Designing a minibinder against a DUF1772 protein

A site built from helices rich in valine, leucine and aromatic residues poses a problem of fit: a binder must cover an uneven, oily surface while accommodating the polar groups scattered across it. Here that site belonged to a DUF1772 domain-containing protein from Actinomycetes, and the binder had 63 residues. All structures and changes in binding were predicted by computation, and none was checked by measurement.

Target sequence: MRKSLVRTVFRRFSPTTENRLLRPFLVVSGVVVGAGWFEMRVVIPQWAKASNAKEVAEALERSGHMASGKQFWALLGPAALPLTAANLYAALGSEGPRRGPWLLSAGTAAAMSVATATYFAPELHKLSDAHHLEDSEVRERIRRRVRLDQVRLGALTAAWWAGLRALSR

Starting binder: LEKIIIKLFLFQFSLISKFAKKYKKKDDDDDDDDDDDDSKKLQKDYQNFQKIQIFLLIILIFE

This is the structural model for those sequences.
Amino acid sequence: MRKSLVRTVFRRFSPTTENRLLRPFLVVSGVVVGAGWFEMRVVIPQWAKASNAKEVAEALERSGHMASGKQFWALLGPAALPLTAANLYAALGSEGPRRGPWLLSAGTAAAMSVATATYFAPELHKLSDAHHLEDSEVRERIRRRVRLDQVRLGALTAAWWAGLRALSR
Amino acid sequence: LEKIIIKLFLFQFSLISKFAKKYKKKDDDDDDDDDDDDSKKLQKDYQNFQKIQIFLLIILIFE
């Protein structure tokens, strides 16, 4: 990307303004990562051991993943999405050693937000309504969902660390 | 501020580990408890963890 084009489209902010965007983004991202680890270590094991459609639907309800997960995202999303967008915009206009880690952090957070909206949230709803699926298909969907959740959580955790590196620079 | 953000992360992990042990132990024990009571405890702990997260977010954002 040419520097003159980036300067025309993406304004460079002062270091003070960059920190004011990055700090709240990192706090919110840290909370999002914490929520993901709570889900992975506490919530998901409650339903991921299910062997059939009835069992997984009941376990999802008992764990509270459907209700409490939705409530949390509804409260957090209005903060997380604008901060992610603002940080991506600011990182694209930034220069120096901060730019790389900042783009990685904000870019990954944006990508995982899209993945959550298009796959992770809808797939959890499909599992909760999976009464018509065969046992083998239910087990495969559970295994895939958990594996992809591990990838998402790992990516978001690494993005959070990259954001800390950007803050230090 | 970096130290505070790192401490936030570590605090969340401490709580997560405590809850993970609590519900891993119940999963390993005999299944003679009332499932409705266990479900209510888990959902309450889930909501309490979320309340702690929101509280921390508010404090640190407006600091």
């Amino acid at each position: 990307m040419r520097k003159s084009l980036v300067r025309t489209v993406f304004r460079r902010f002062s270091p003070t303004t960059e920190n004011r965007l990055l700090r709240p983004f990192l706090v919110v991202s840290g909370v999002v990562v914490g929520a993901g680890w709570f889900e992975m270590r506490v919530v998901i094991p409650q339903w991921a051991k299910a062997s059939n459609a009835k069992e997984v639907a009941e376990a999802l309800e008992r764990s509270g993943h459907m209700a409490s997960g939705k409530q949390f995202w509804a409260l957090l999303g209005p903060a997380a999405l604008p901060l992610t967008a603002a940080n991506l915009y600011a990182a694209l206009g930034s220069e120096g050693p901060r730019r790389g880690p900042w783009l990685l952090s904000a870019g990954t957070a944006a990508a995982m937000s899209v993945a959550t909206a298009t796959y992770f949230a809808p797939e959890l709803h499909k599992l909760s309504d999976a009464h018509h699926l065969e046992d083998s298909e239910v087990r495969e969907r559970i295994r895939r969902r958990v594996r992809l959740d591990q990838v998402r959580l790992g990516a978001l955790t690494a993005a959070w660390w990259a954001g800390l590196r950007a803050l230090s620079r | 501020l970096e130290k505070i953000i790192i401490k936030l992360f570590l605090f969340q992990f401490s709580l997560i580990s405590k809850f993970a042990k609590k519900y891993k132990k119940k999963d390993d024990d005999d299944d003679d408890d009332d499932d409705d009571d266990d479900s209510k405890k888990l959902q309450k702990d889930y909501q309490n963890f979320q309340k702690i997260q929101i509280f921390l977010l508010i404090i640190l954002i407006f600091e």

The binder laid two helices against the target, the first along Trp160, Trp37 and Arg41, the second from Arg62 past Phe72 to Val27. Each round modified the best design so far and was compared with it.

With Gln43Met and Gln50Gly in the first round, predicted association with the target deteriorated sharply. The binder's Gln43 had hydrogen-bonded to the backbone of target Glu61 and Arg62, and its Gln50 to that of target Ser68. Neither replacement has a side chain able to donate such bonds, and glycine also destabilizes helices. The variant could not be placed reliably on the target, so these explanations remained inferences, and it was discarded.

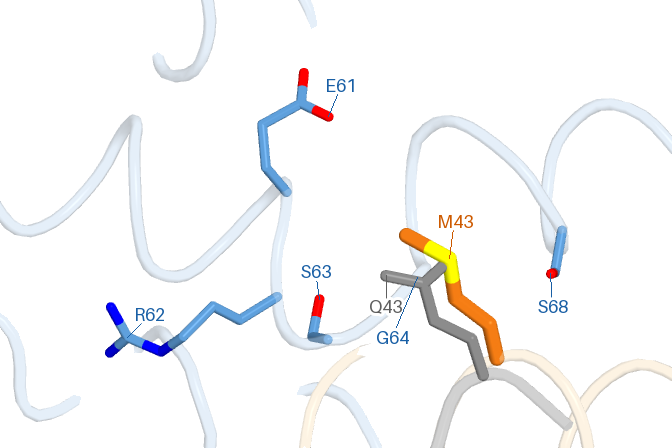
Gln43Met near target Glu61, Arg62 and Gly64, with the old side chain gray, the new one orange and target residues blue. In every panel, a dashed line is a polar contact in that particular model; the text counts only contacts that most of the models share.

Ile5Leu and Tyr46Met modified the binder next, and its computed affinity held steady. Leu5 still lay against target Trp160 and Leu164, exchanging Leu26 for Val27. Met46 kept the tyrosine's packing against target Phe38, Val43, Gly64 and Ser68 but lacked its hydrogen bond to Glu39, suggesting that this bond was dispensable. The starting design stayed in place.

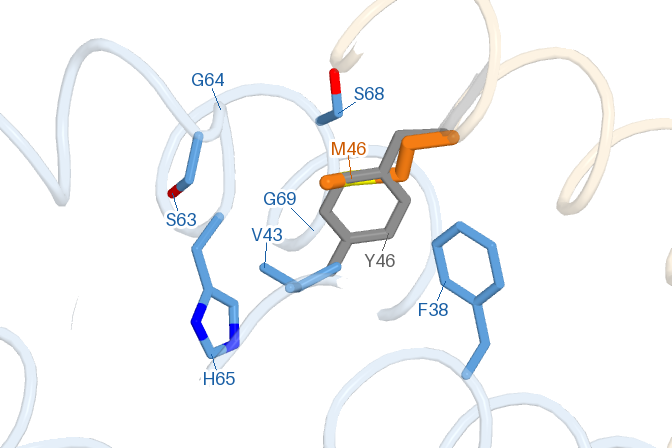
Tyr46Met beside target Phe38, Val43, Gly64 and Ser68.

What Phe19Tyr and Gln53Phe did was greatly reduce predicted binding. The binder's Phe19 had rested on target Phe38 and Val42, while its Gln53 fitted among target Val31, Ala35 and Phe72 and bonded to the Val31 backbone. A phenyl ring cannot make that bond and may have been too bulky, but no dependable complex emerged to show which substitution mattered. Both were dropped.

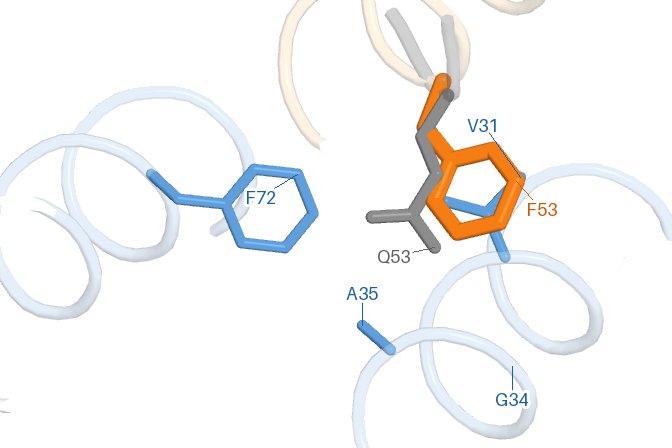
Gln53Phe among target Val31, Gly34, Ala35 and Phe72.

As far as modelled binding went, Ser39Thr with Tyr46Lys was detrimental. Thr39 touched target Arg62 without the serine's bond to its backbone. Lys46 retained only Phe38 of the tyrosine's packing partners and bonded to target Ser68, whose backbone bond with binder Gln50 disappeared. The new bond apparently did not repay those losses, and neither substitution was kept.

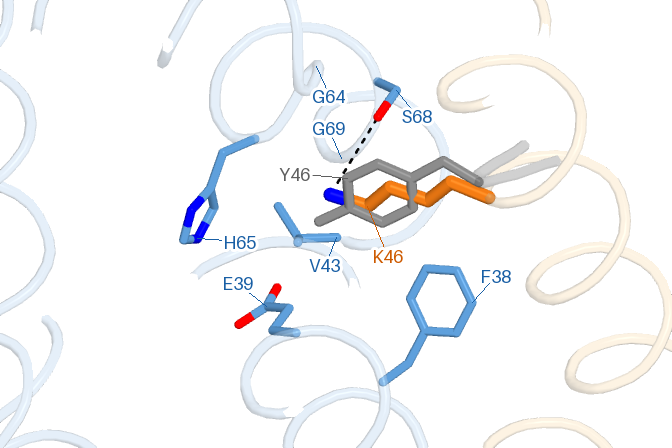
Tyr46Lys near target Phe38, Glu39 and Ser68.

With Ile5Leu and Asp35Ala, association seemed to improve in the prediction. Leu5 now reached target Val27 while keeping Leu26, Trp160 and Leu164. In the binder's second helix, Asp35 had made no lasting contact, and alanine merely grazed target Arg62. Alanine may have steadied that helix, or leucine may have fitted better, although Ile5Leu had brought no gain alongside Tyr46Met. The pair became part of the best design so far.

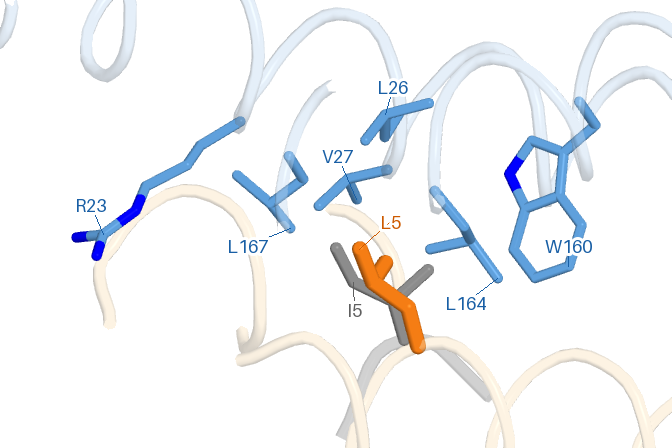
Ile5Leu among target Leu26, Val27, Trp160 and Leu164.

The binder then received Phe9Tyr and Phe49Tyr, and its expected affinity fell. Both rings kept their neighbours, and each added a hydrogen bond, Tyr9 to target Trp161 and Tyr49 to the backbone of target Gly34. Burying a hydroxyl means stripping away its water, a cost these bonds may not have covered. The phenylalanines stayed.

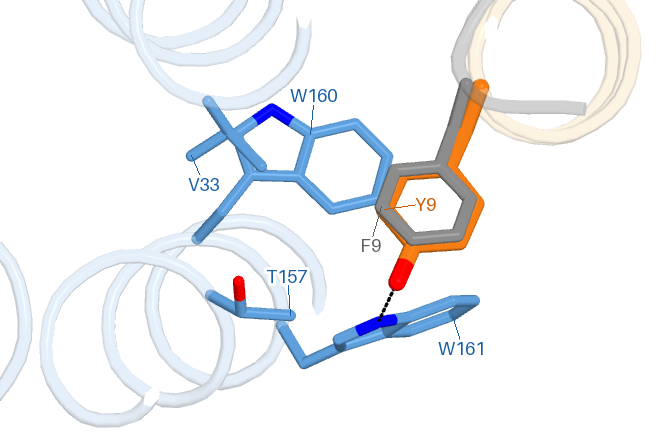
Phe9Tyr beside target Thr157, Trp160 and Trp161.

Ile16Val and Tyr46Thr basically left predicted binding as it was. Val16 lost target Gly34 but kept Trp37, Phe38 and Arg41, and Thr46 touched only target Phe38. Binder Gln12 picked up Gly34 and binder Phe49 reached target Ala35, perhaps compensating for the smaller side chains. The pair was not adopted.

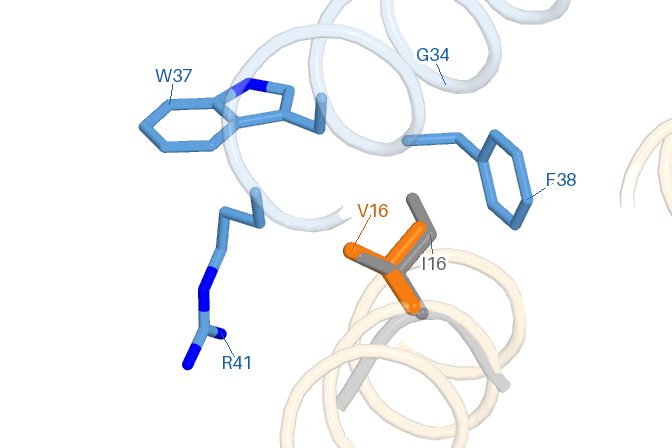
Ile16Val against target Gly34, Trp37, Phe38 and Arg41.

For computed binding, Leu1Phe was beneficial. At the binder's N-terminus, leucine had touched target Arg23 and Leu167. The ring kept Arg23 and reached Val27, while binder Glu2 took over the Leu167 contact, so the gain plausibly came from covering more nonpolar surface. Phe1 was carried forward.

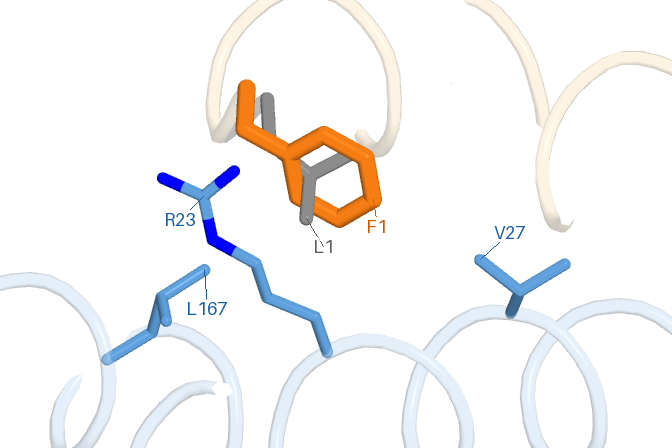
Leu1Phe near target Arg23, Val27 and Leu167.

With Gln50Ala and Leu60Arg, modelled association deteriorated badly. Ala50 still met target Phe72 but lost both the packing and the backbone bond at Ser68. Arg60 put a charged side chain against target Val27, where leucine had been a natural match. Binder Ile6 and Phe9 also lost touch with target Trp161. Either substitution could have been responsible, and both were rejected.

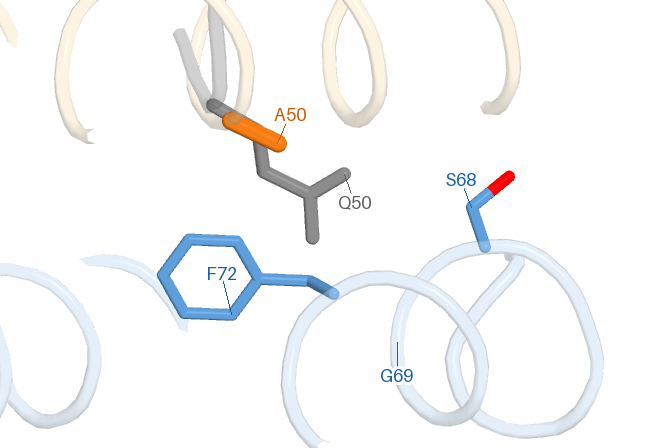
Gln50Ala beside target Ser68, Gly69 and Phe72.

Gln43Leu and Tyr46His came next, and predicted affinity fell. Leu43 only brushed the target, giving up the backbone bonds to Glu61 and Arg62, and binder Ser39 lost its bond to Arg62 too. His46 kept most of the tyrosine's packing, apart from target Gly64. The lost hydrogen bonds offered the likelier explanation, and the pair was set aside.

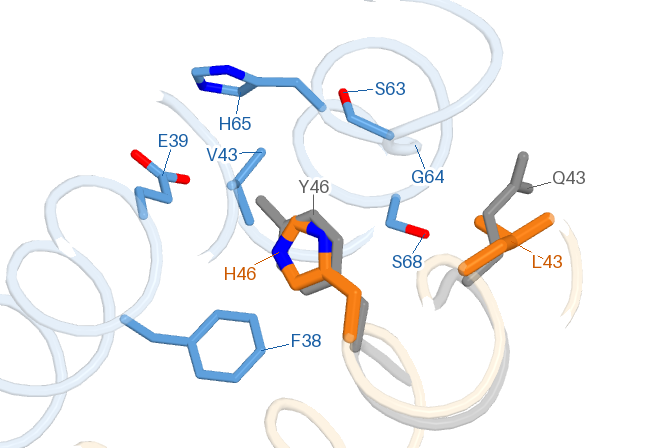
Tyr46His and Gln43Leu near target Phe38, Val43, Gly64 and Ser68.

What Ile6Leu and Ala35Val did was leave expected binding about where it stood. Leu6 covered target Trp161 and Leu164 as isoleucine had, and Val35, like alanine, scarcely met target Arg62. These conservative exchanges offered little new and were not retained.

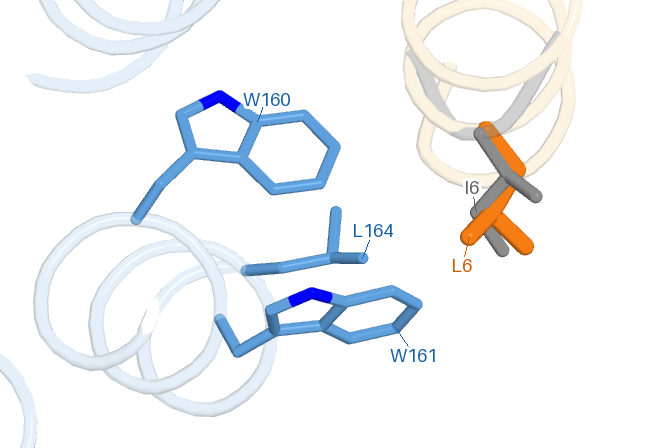
Ile6Leu beside target Trp160, Trp161 and Leu164.

In terms of predicted binding, Phe1Met with Glu63Gln was beneficial. Met1 kept target Arg23 and traded Val27 for Leu167, while the binder's last residue made no stable contact in either form. The contacts did not explain the gain, which could have reflected methionine's flexibility or the removal of a negative charge. Both substitutions entered the best design so far.

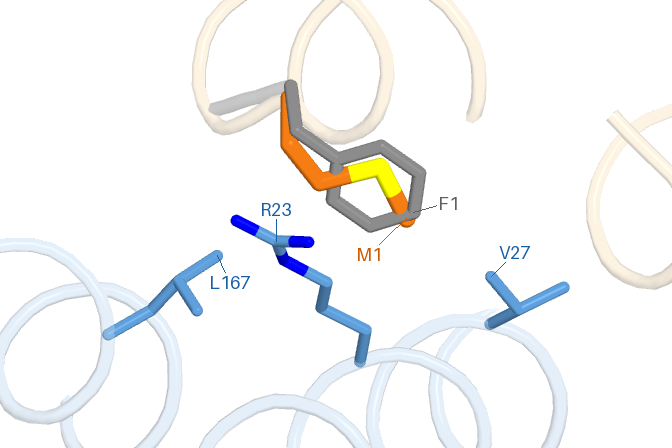
Phe1Met near target Arg23, Val27 and Leu167.

With Met1Phe and Leu57Phe, computed association worsened greatly. Phe1 touched target Arg23, Val27 and Leu167. Leu57 had sat on target Val28 and Val31, whereas Phe57 shifted to Val27, Gly30 and Val31, and binder Gln43 lost its bond to target Arg62. Since Phe1 had been accommodated earlier, the ring at 57 was the stronger suspect, perhaps displacing the second helix. Neither was kept.

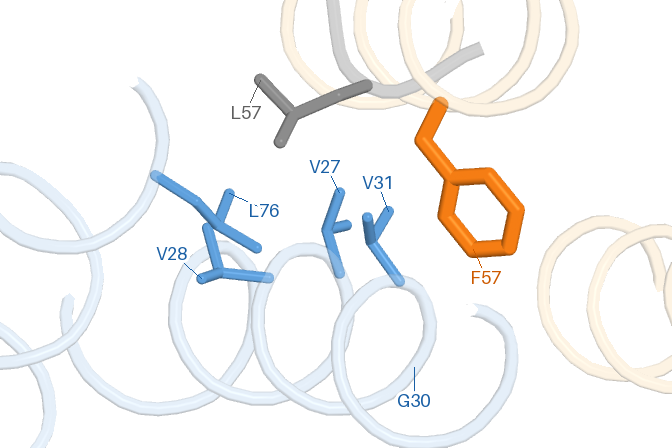
Leu57Phe among target Val27, Val28, Gly30 and Val31.

Under Ile16Val and Ile61Leu, modelled affinity held steady. Val16 again ceded target Gly34 to binder Gln12, and Leu61 added target Val28 to the isoleucine's Pro24 and Val27. Both positions appeared to tolerate a similar aliphatic residue, and the design went unchanged.

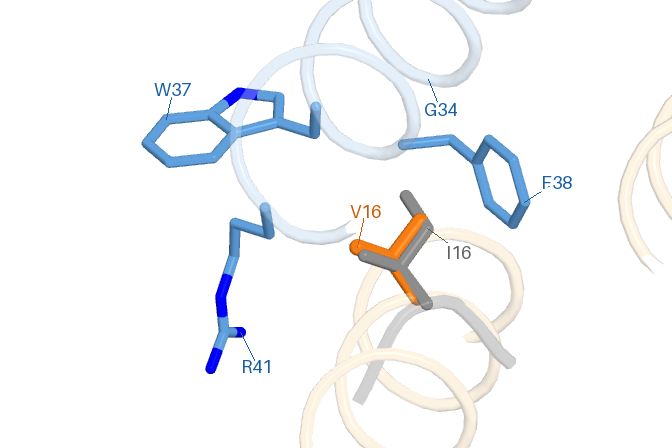
Ile16Val beside target Gly34, Trp37, Phe38 and Arg41.

What Tyr46Trp did, on its own, was reduce predicted binding. The indole kept target Phe38 and Ser68 but exchanged Val43 and Gly64 for Glu39 and Gly69. Further along the helix, binder Gln50 and Gln53 lost packing, as though the larger ring had pushed them out of place. Tyrosine remained.

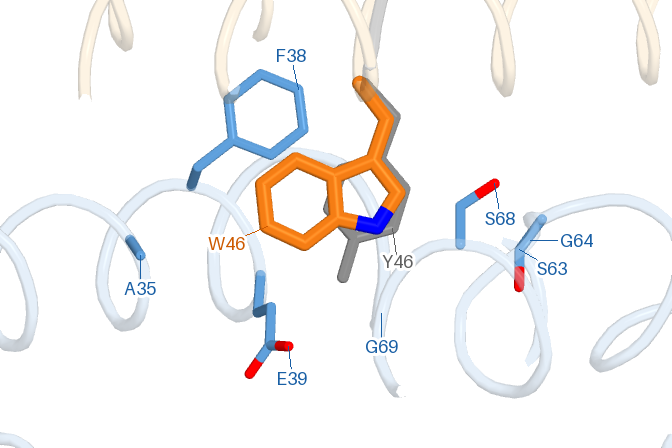
Tyr46Trp near target Phe38, Glu39, Ser68 and Gly69.

As for expected binding, Glu2Lys with Gln43Thr was detrimental. Lys2 bonded to target Ser168 but gave up the glutamate's packing on Leu164. Thr43, polar but short, only skimmed the target and made neither backbone bond to Glu61 or Arg62, suggesting that reach mattered as well as polarity. The pair was discarded.

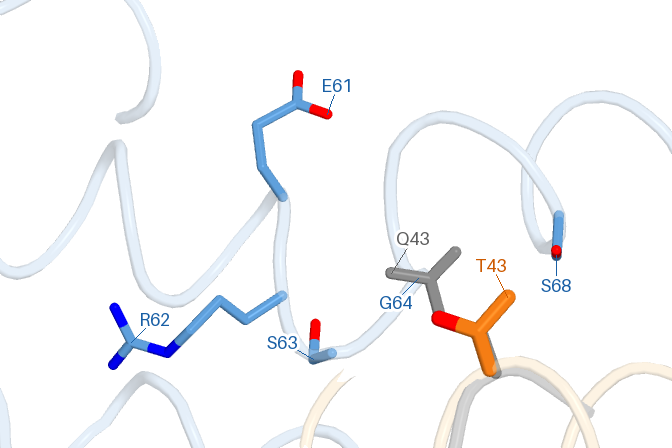
Gln43Thr near target Glu61, Arg62, Ser63 and Gly64.

The best design overall was therefore that of round twelve, carrying Leu1Met, Ile5Leu, Asp35Ala and Glu63Gln. It was predicted to bind far better than the start, with a confidently modelled interface.

Final binder: MEKILIKLFLFQFSLISKFAKKYKKKDDDDDDDDADDDSKKLQKDYQNFQKIQIFLLIILIFQ

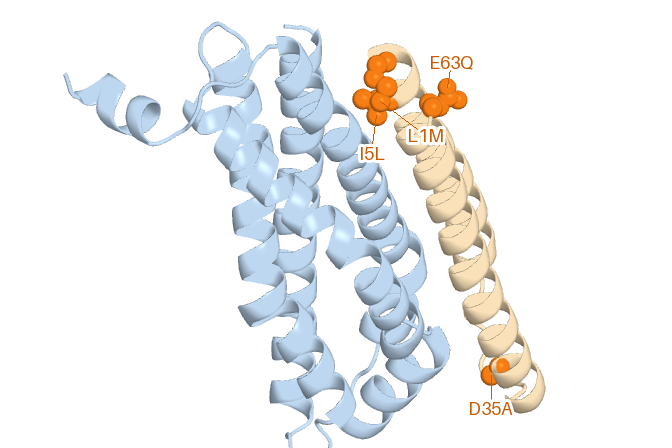
The final complex, with the target pale blue, the binder pale orange and the side chains that differ from the start as orange spheres.

The predictions favored a nonpolar binder face anchored by hydrogen bonds to the target's backbone. On and just before the first helix, that meant methionine at 1, aliphatic residues at 5, 6 and 16, and phenylalanine at 9 and 19, covering the target's Leu164, Trp160, Trp161 and Phe38. On the second, it meant Ser39, Gln43, Gln50 and Gln53 for the backbone bonds, Phe49 against target Phe38, and aliphatic residues at 57, 60 and 61 over the target's valines. Binder position 46 suited tyrosine and accepted methionine or threonine in paired substitutions, but not tryptophan.

The predictions argued against replacing the anchoring residues, adding hydroxyls to the binder's interface phenylalanines, placing lysine or histidine at 46 or arginine at 60, and putting rings at 53 or 57. Most of those warnings came from paired substitutions, so they apply less certainly to any one position.